Engineer: A tryptophan on a strand, next to a largely helical surface, marks the site on our target, a nucleoside triphosphate pyrophosphatase from Legionella. The binder is an 80-residue minibinder.

The target sequence is: MSEFIKQEPLILASASQTRLKLLHSLGLHFEVIPSNCDEDSIKQSVKTDSPEDLRNMAALLAASKALEVSKRNPSHFVIAADQLCVIGNQYLDKPITHENAVNHLRLLSGKTHQQIAATCIAKNGAIVWQHQDIAILKMQTLSDKTIEHYLRMEKPYQSCGAYNYEGRAKWLFKDVEGSESTILGLPLLPLTQALIELQAISL

The starting design is: GRRAVDIDFPSAYKRELHVAYVQALLVAQGVKDNPEVEELSRDRRTGRVRARISLVRRHARVFDEALDQAGEFLGVPVNL

How are variants compared?

Analyst: Every structure and outcome here comes from computation, with nothing measured in an experiment. Each trial is built on and compared with the template, meaning the best design so far. Substitutions are always in the binder.

Engineer: The first trial combines Ala20 to Val in helix 1 with Phe73 to Ile and Leu74 to Arg in helix 2. How does it rank?

Analyst: It ranks lower, so the starting design remains the template. There, Ala20 only grazes the target, Phe73 lies against target Val46, Lys47, Asp53, Asn56 and Met57, and Leu74 rests on target Val46. The variant cannot be placed reliably, so no single substitution can be blamed.

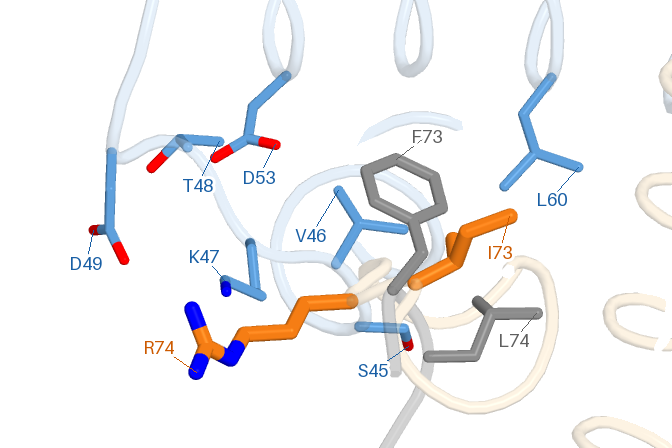
Phe73 to Ile and Leu74 to Arg are overlaid on the earlier pose near target Val46, Lys47 and Asp53, with old side chains gray, new ones orange and target residues blue. Only one of the repeated predictions is pictured each time, with dashes for its possible hydrogen bonds; a bond that most other predictions lack is treated as absent in the text.

Engineer: What about Tyr13 to Phe, in helix 1?

Analyst: It ranks far higher and becomes the template. Tyr13 touches and hydrogen-bonds to target Ser41. Phenylalanine gives up that bond, keeps the contact and adds target Ile42. Without the hydroxyl, the ring probably settles more easily against that hydrophobic side chain.

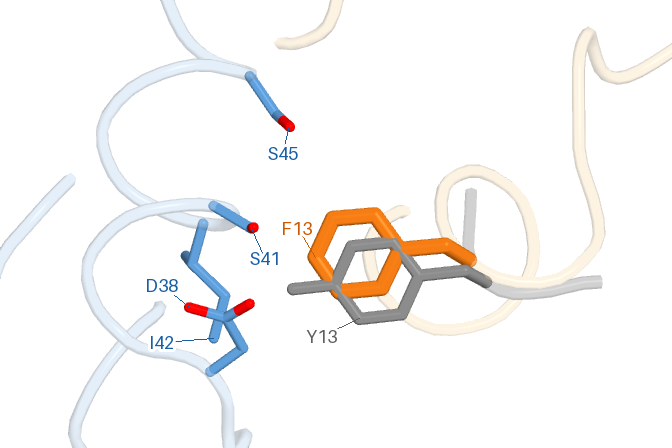
Tyr13 to Phe is shown with target Ser41 and Ile42.

Engineer: How does Leu74 to Ala fare?

Analyst: Computed binding drops sharply, and leucine stays. Leu74 packs against target Val46, whereas alanine hardly reaches target Ser45 or Val46. A methyl group seems too short to cover this nonpolar spot.

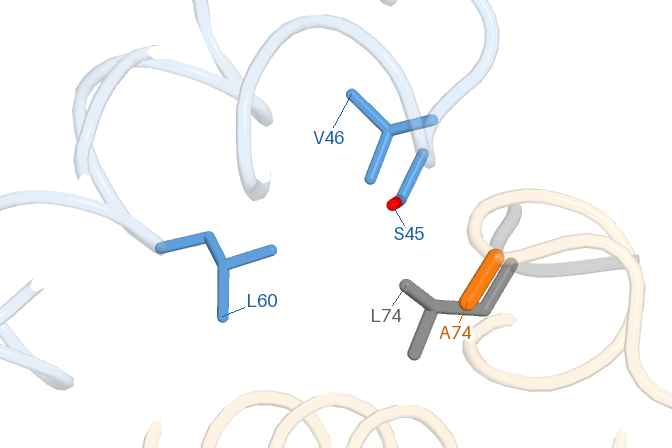
Leu74 to Ala appears beside target Ser45, Val46 and Leu60.

Engineer: And Lys14 to Arg, in helix 1?

Analyst: The ranking is essentially unchanged, so the template keeps lysine. Both side chains lean on target Ser45, but only lysine hydrogen-bonds to its backbone. That suggests the bond contributes little, or that another long, positive side chain can make up for it.

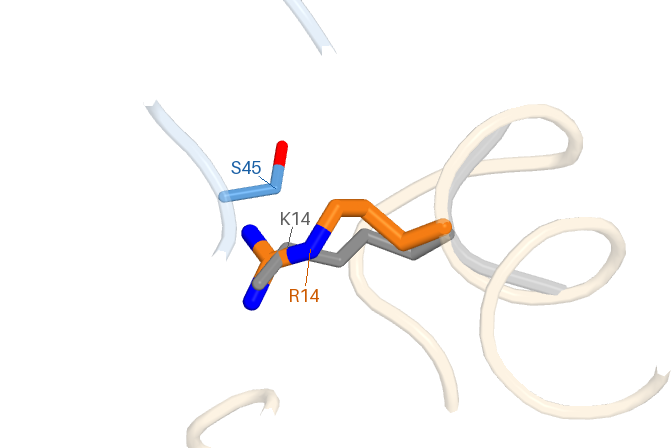
Lys14 to Arg is drawn with target Ser45.

Engineer: Further along helix 1, what does Val27 to Ser do?

Analyst: It underperforms by a wide margin in silico and is dropped. Val27 sits against the target strand at Ile127, Gln130 and the tryptophan, Trp129. Serine trades that packing for a hydrogen bond to the backbone of target Gln130, while binder Asn34 gains contact with target Ala126. Apparently neither repays the lost hydrophobic cover.

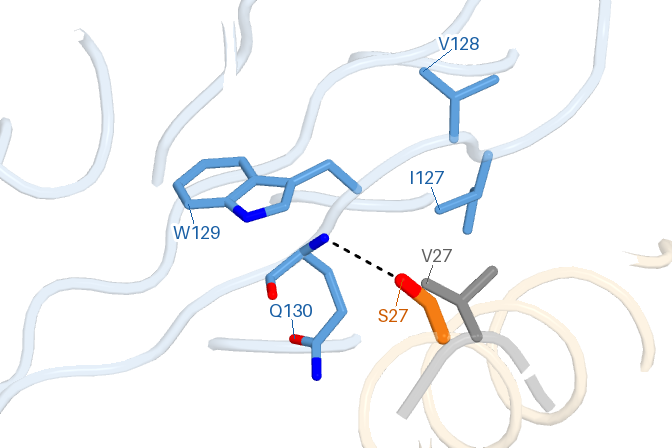
Val27 to Ser is shown with target Ile127, Trp129 and Gln130.

Engineer: Suppose Phe13 to Asp, Gln23 to Leu and Glu72 to Tyr come together.

Analyst: That variant ranks far worse, and none of it is kept. In the template, Phe13 covers target Ser41 and Ile42, Gln23 in helix 1 hydrogen-bonds to the backbone of target Ile127, and Glu72 in helix 2 forms a salt bridge with target Lys47. Each substitution removes the chemistry behind one of those interactions, but the variant has no dependable pose and their effects cannot be separated.

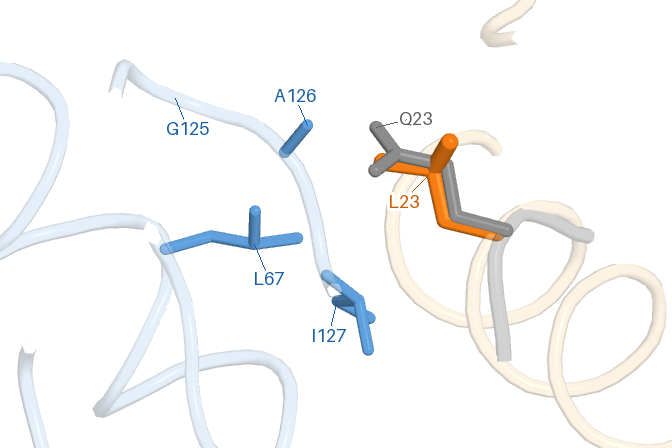
Gln23 to Leu appears near target Leu67, Ala126 and Ile127.

Engineer: What happens with Asn34 to His, in a binder loop?

Analyst: Computed binding goes up, and His34 joins the template. Asparagine only brushes target Ala126, while histidine packs against it. The larger ring plausibly closes a small gap beside the strand.

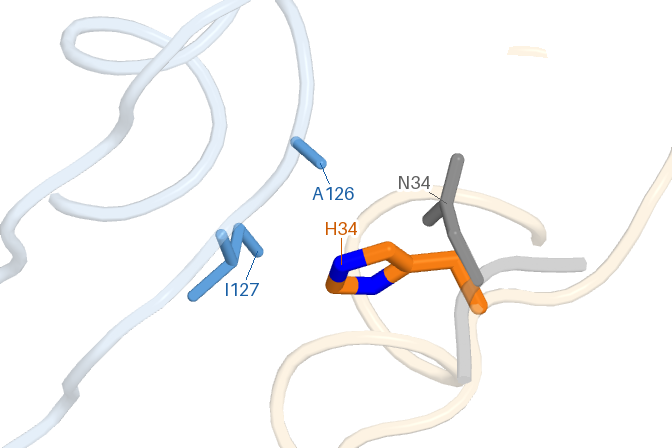
Asn34 to His is drawn beside target Ala126 and Ile127.

Engineer: How about Leu17 to Ala and Tyr21 to Leu in helix 1, with Leu74 to Ala?

Analyst: The combination ranks much lower, leaving the template as it is. Before the change, Leu17 contacts target Ile42 and Leu60, Tyr21 contacts target Asn56 and Leu60, and Leu74 meets target Val46. Afterward, the prediction settles on no trustworthy arrangement. Leu74 to Ala is costly alone, so this trial says little about the other two.

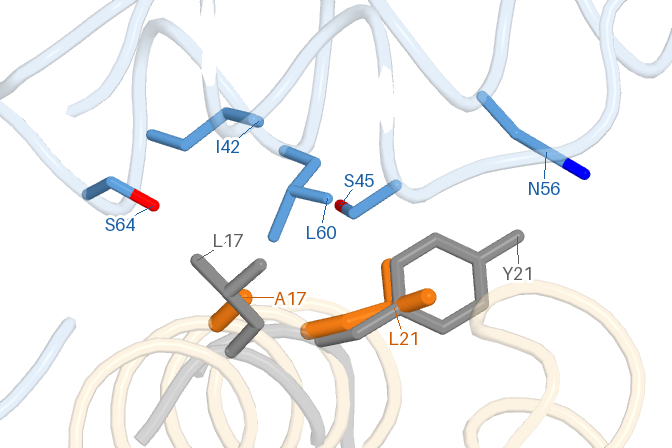
Leu17 to Ala and Tyr21 to Leu are shown with target Ile42, Asn56 and Leu60.

Engineer: And Tyr21 to Met, by itself?

Analyst: It outperforms the template in silico and replaces it. Methionine loses tyrosine's hydrogen bond to target Asn56 but still lies against that residue and target Leu60. Binder Leu74 also picks up target Ser45. A slimmer, flexible side chain may let the neighboring surfaces fit more closely.

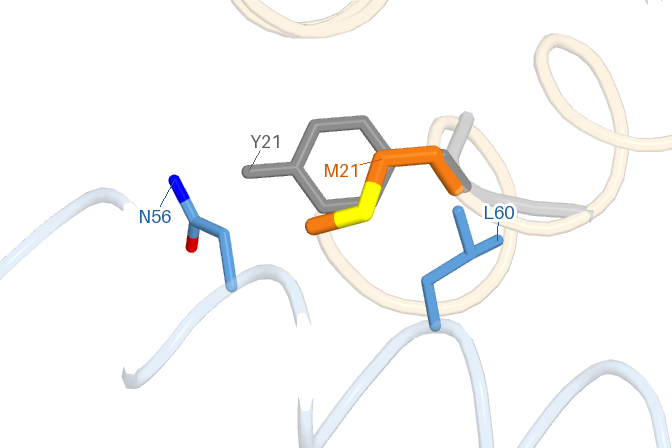
Tyr21 to Met appears with target Asn56 and Leu60.

Engineer: At the same position, what does Met21 to Ile give?

Analyst: A far lower rank, so methionine stays. Isoleucine keeps target Leu60 but loses target Asn56, and binder Leu74 comes away from target Ser45 and Val46. Both side chains are hydrophobic, which points to shape: isoleucine is shorter and branches close to the backbone, possibly shifting how the helix sits.

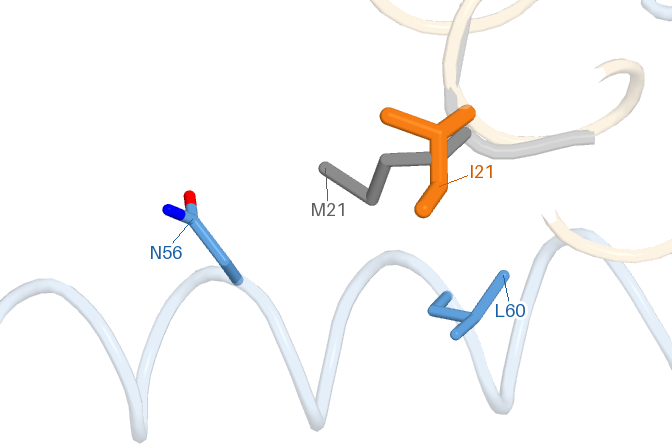
Met21 to Ile is drawn next to target Asn56 and Leu60.

Engineer: Back in the loop, how does His34 to Leu compare?

Analyst: It ranks about level, and histidine is retained. Leucine rests on target Ala126 just as histidine does. Having enough bulk to reach that alanine seems to matter more than having a ring or polar atoms.

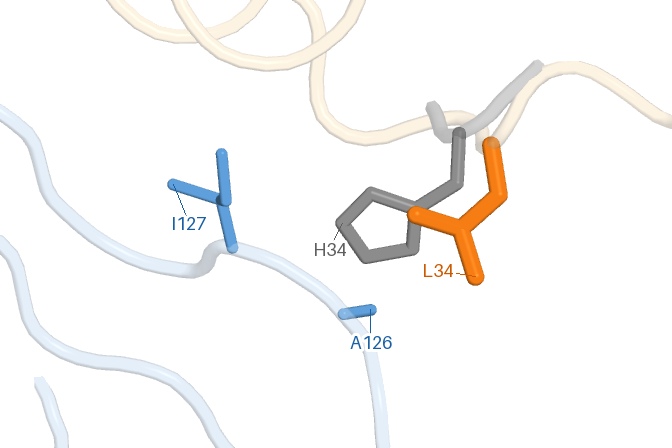
His34 to Leu is shown beside target Ala126 and Ile127.

Engineer: What about Ala20 to Leu?

Analyst: Computed binding goes down, so alanine stays. Ala20 lightly touches target Leu60, Ala63, Ser64, Leu67 and Ile127. Leucine presses against all of them except Leu67, yet binder Leu74 loses target Ser45. The added bulk may prop the binder away from the target, gaining local contact at the expense of overall fit.

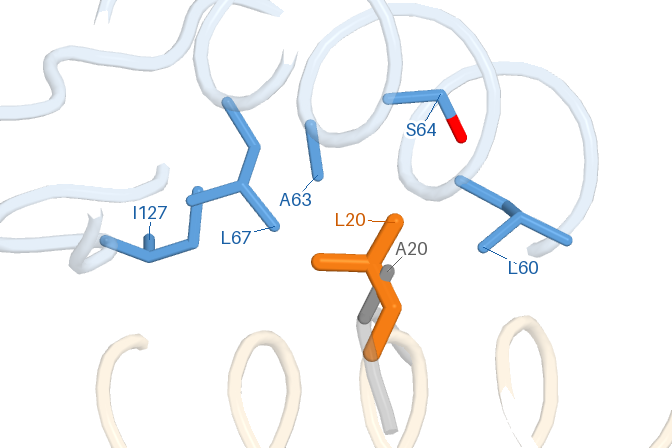
Ala20 to Leu appears among target Leu60, Ala63, Ser64, Leu67 and Ile127.

Engineer: How does Gln23 to Asn do?

Analyst: It ranks worse and is set aside. Both amides touch target Ile127 and hydrogen-bond to its backbone, so the contacts do not explain the preference for the longer side chain.

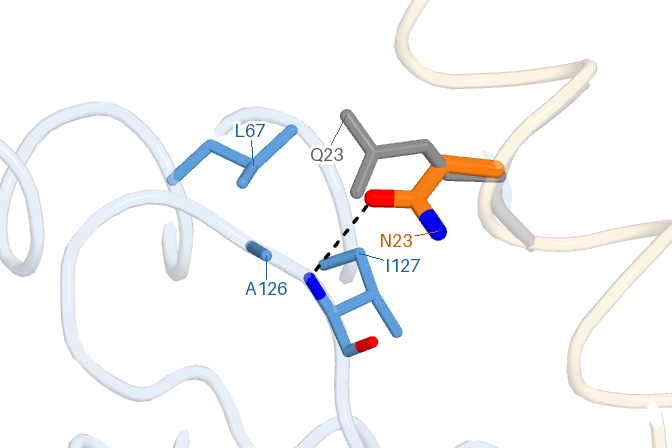
Gln23 to Asn is drawn with target Leu67, Ala126 and Ile127.

Engineer: What does Phe13 to Tyr do in the current template?

Analyst: It underperforms in silico, and phenylalanine remains. The hydrogen bond to target Ser41 returns, but contact with target Ile42 disappears, and binder Leu17 loses target Leu60. This agrees with the earlier comparison: the hydroxyl appears to cost more in packing than its bond supplies.

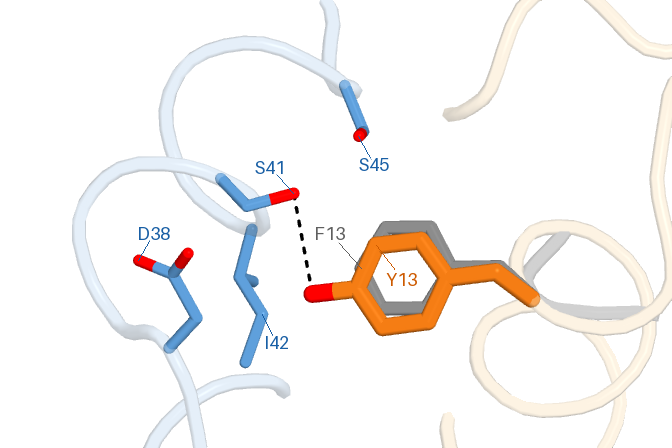
Phe13 to Tyr is shown near target Ser41 and Ile42.

Engineer: And Ala20 to Val on its own?

Analyst: It ranks lower, so the template keeps Ala20. Valine turns glancing contacts into packing with target Leu60, Ala63 and Leu67. Meanwhile, binder Phe73 stops packing against target Lys47, and binder Leu74 loses target Ser45. As with leucine, a larger residue here seems to unsettle helix 2.

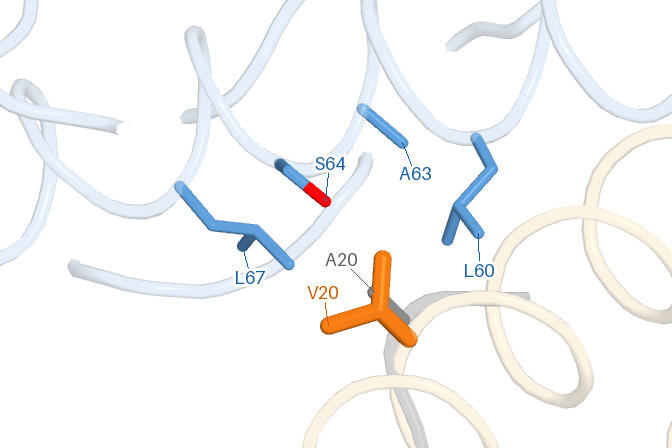
Ala20 to Val appears with target Leu60, Ala63, Ser64 and Leu67.

Engineer: What about Phe73 to Ile alone?

Analyst: Computed binding falls, and Phe73 is kept. Its ring spans target Val46, Lys47, Asp53, Asn56, Met57 and Leu60. Isoleucine packs only against Val46 and Asn56 there, though the backbone-to-backbone hydrogen bond with target Lys47 survives. Binder Lys14, Met21 and Leu74 also lose interactions with target Ser45, Asn56 and Val46, respectively. The broad ring probably helps seat the surrounding interface.

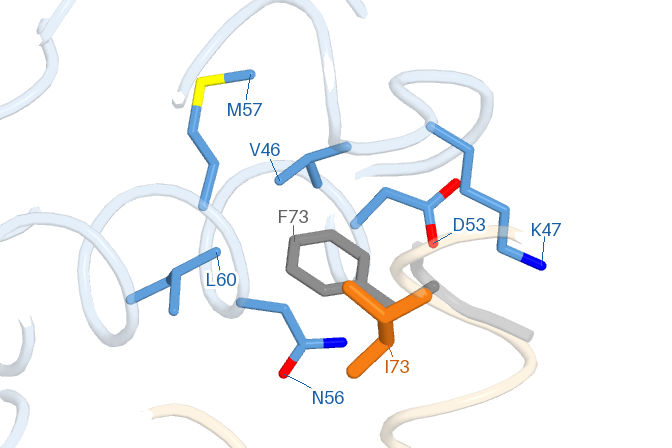
Phe73 to Ile is drawn among target Val46, Lys47, Asp53, Asn56, Met57 and Leu60.

Engineer: How do Met21 to His and Ala24 to Val in helix 1 fare with Asp68 to Glu in helix 2?

Analyst: Together they rank higher, and all three enter the template. His21 keeps methionine's contact with target Asn56 but lets go of target Leu60. Ala24 only skims target Ala63, Ile127 and Gln130, whereas Val24 packs against that glutamine. Binder position 68 has no lasting contact either way. The new valine contact may help, but no variant isolates it.

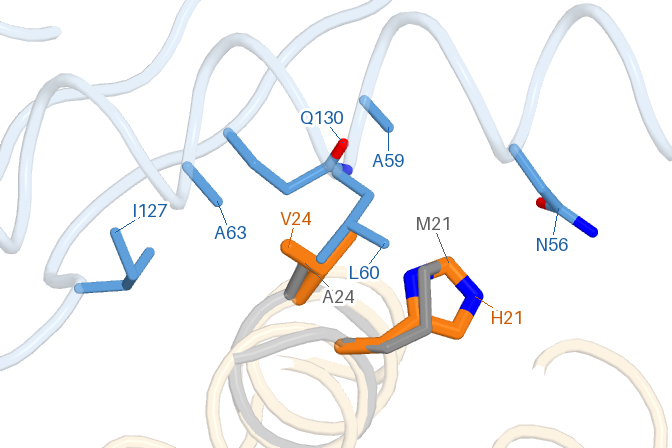
Ala24 to Val and Met21 to His are shown with target Asn56, Leu60, Ala63 and Gln130.

Engineer: Which design is best overall?

Analyst: That one, which ranks far above the start and has a confidently predicted interface. It differs from the start by carrying Phe13, His21, Val24, His34 and Glu68.

Its sequence is: GRRAVDIDFPSAFKRELHVAHVQVLLVAQGVKDHPEVEELSRDRRTGRVRARISLVRRHARVFDEALEQAGEFLGVPVNL

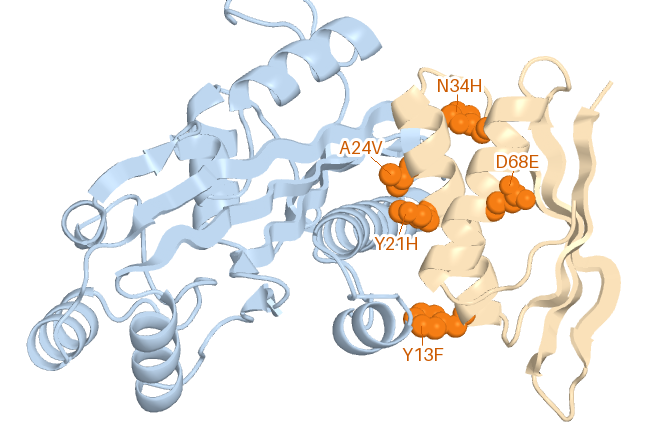
The whole final complex is shown with the target pale blue, the binder pale orange and the side chains that differ from the start as orange spheres.

Engineer: So what does this target want from a binder?

Analyst: The predictions favor well-fitted hydrophobic side chains. On the largely helical surface, that means Phe13 against target Ile42, the broad ring of Phe73 between target Val46 and Leu60, and Leu74 on target Val46. Along the strand, they favor Val27 against target Ile127 and Trp129, glutamine over asparagine at binder position 23, and histidine or leucine at position 34 to reach target Ala126.

At binder position 21 they favor a side chain that reaches target Asn56, with no hydrogen bond required: methionine, or histidine when accompanied by Val24 and Glu68. Binder Leu17 and the Glu72 salt bridge also belong to the modelled interface, though neither is varied alone, and position 14 accepts lysine or arginine.

In the binder, the predictions disfavor enlarging Ala20 to valine or leucine, placing isoleucine at 21 or 73, shortening Leu74 to alanine, and trading hydrophobic packing for a hydroxyl's hydrogen bond at 13 or 27.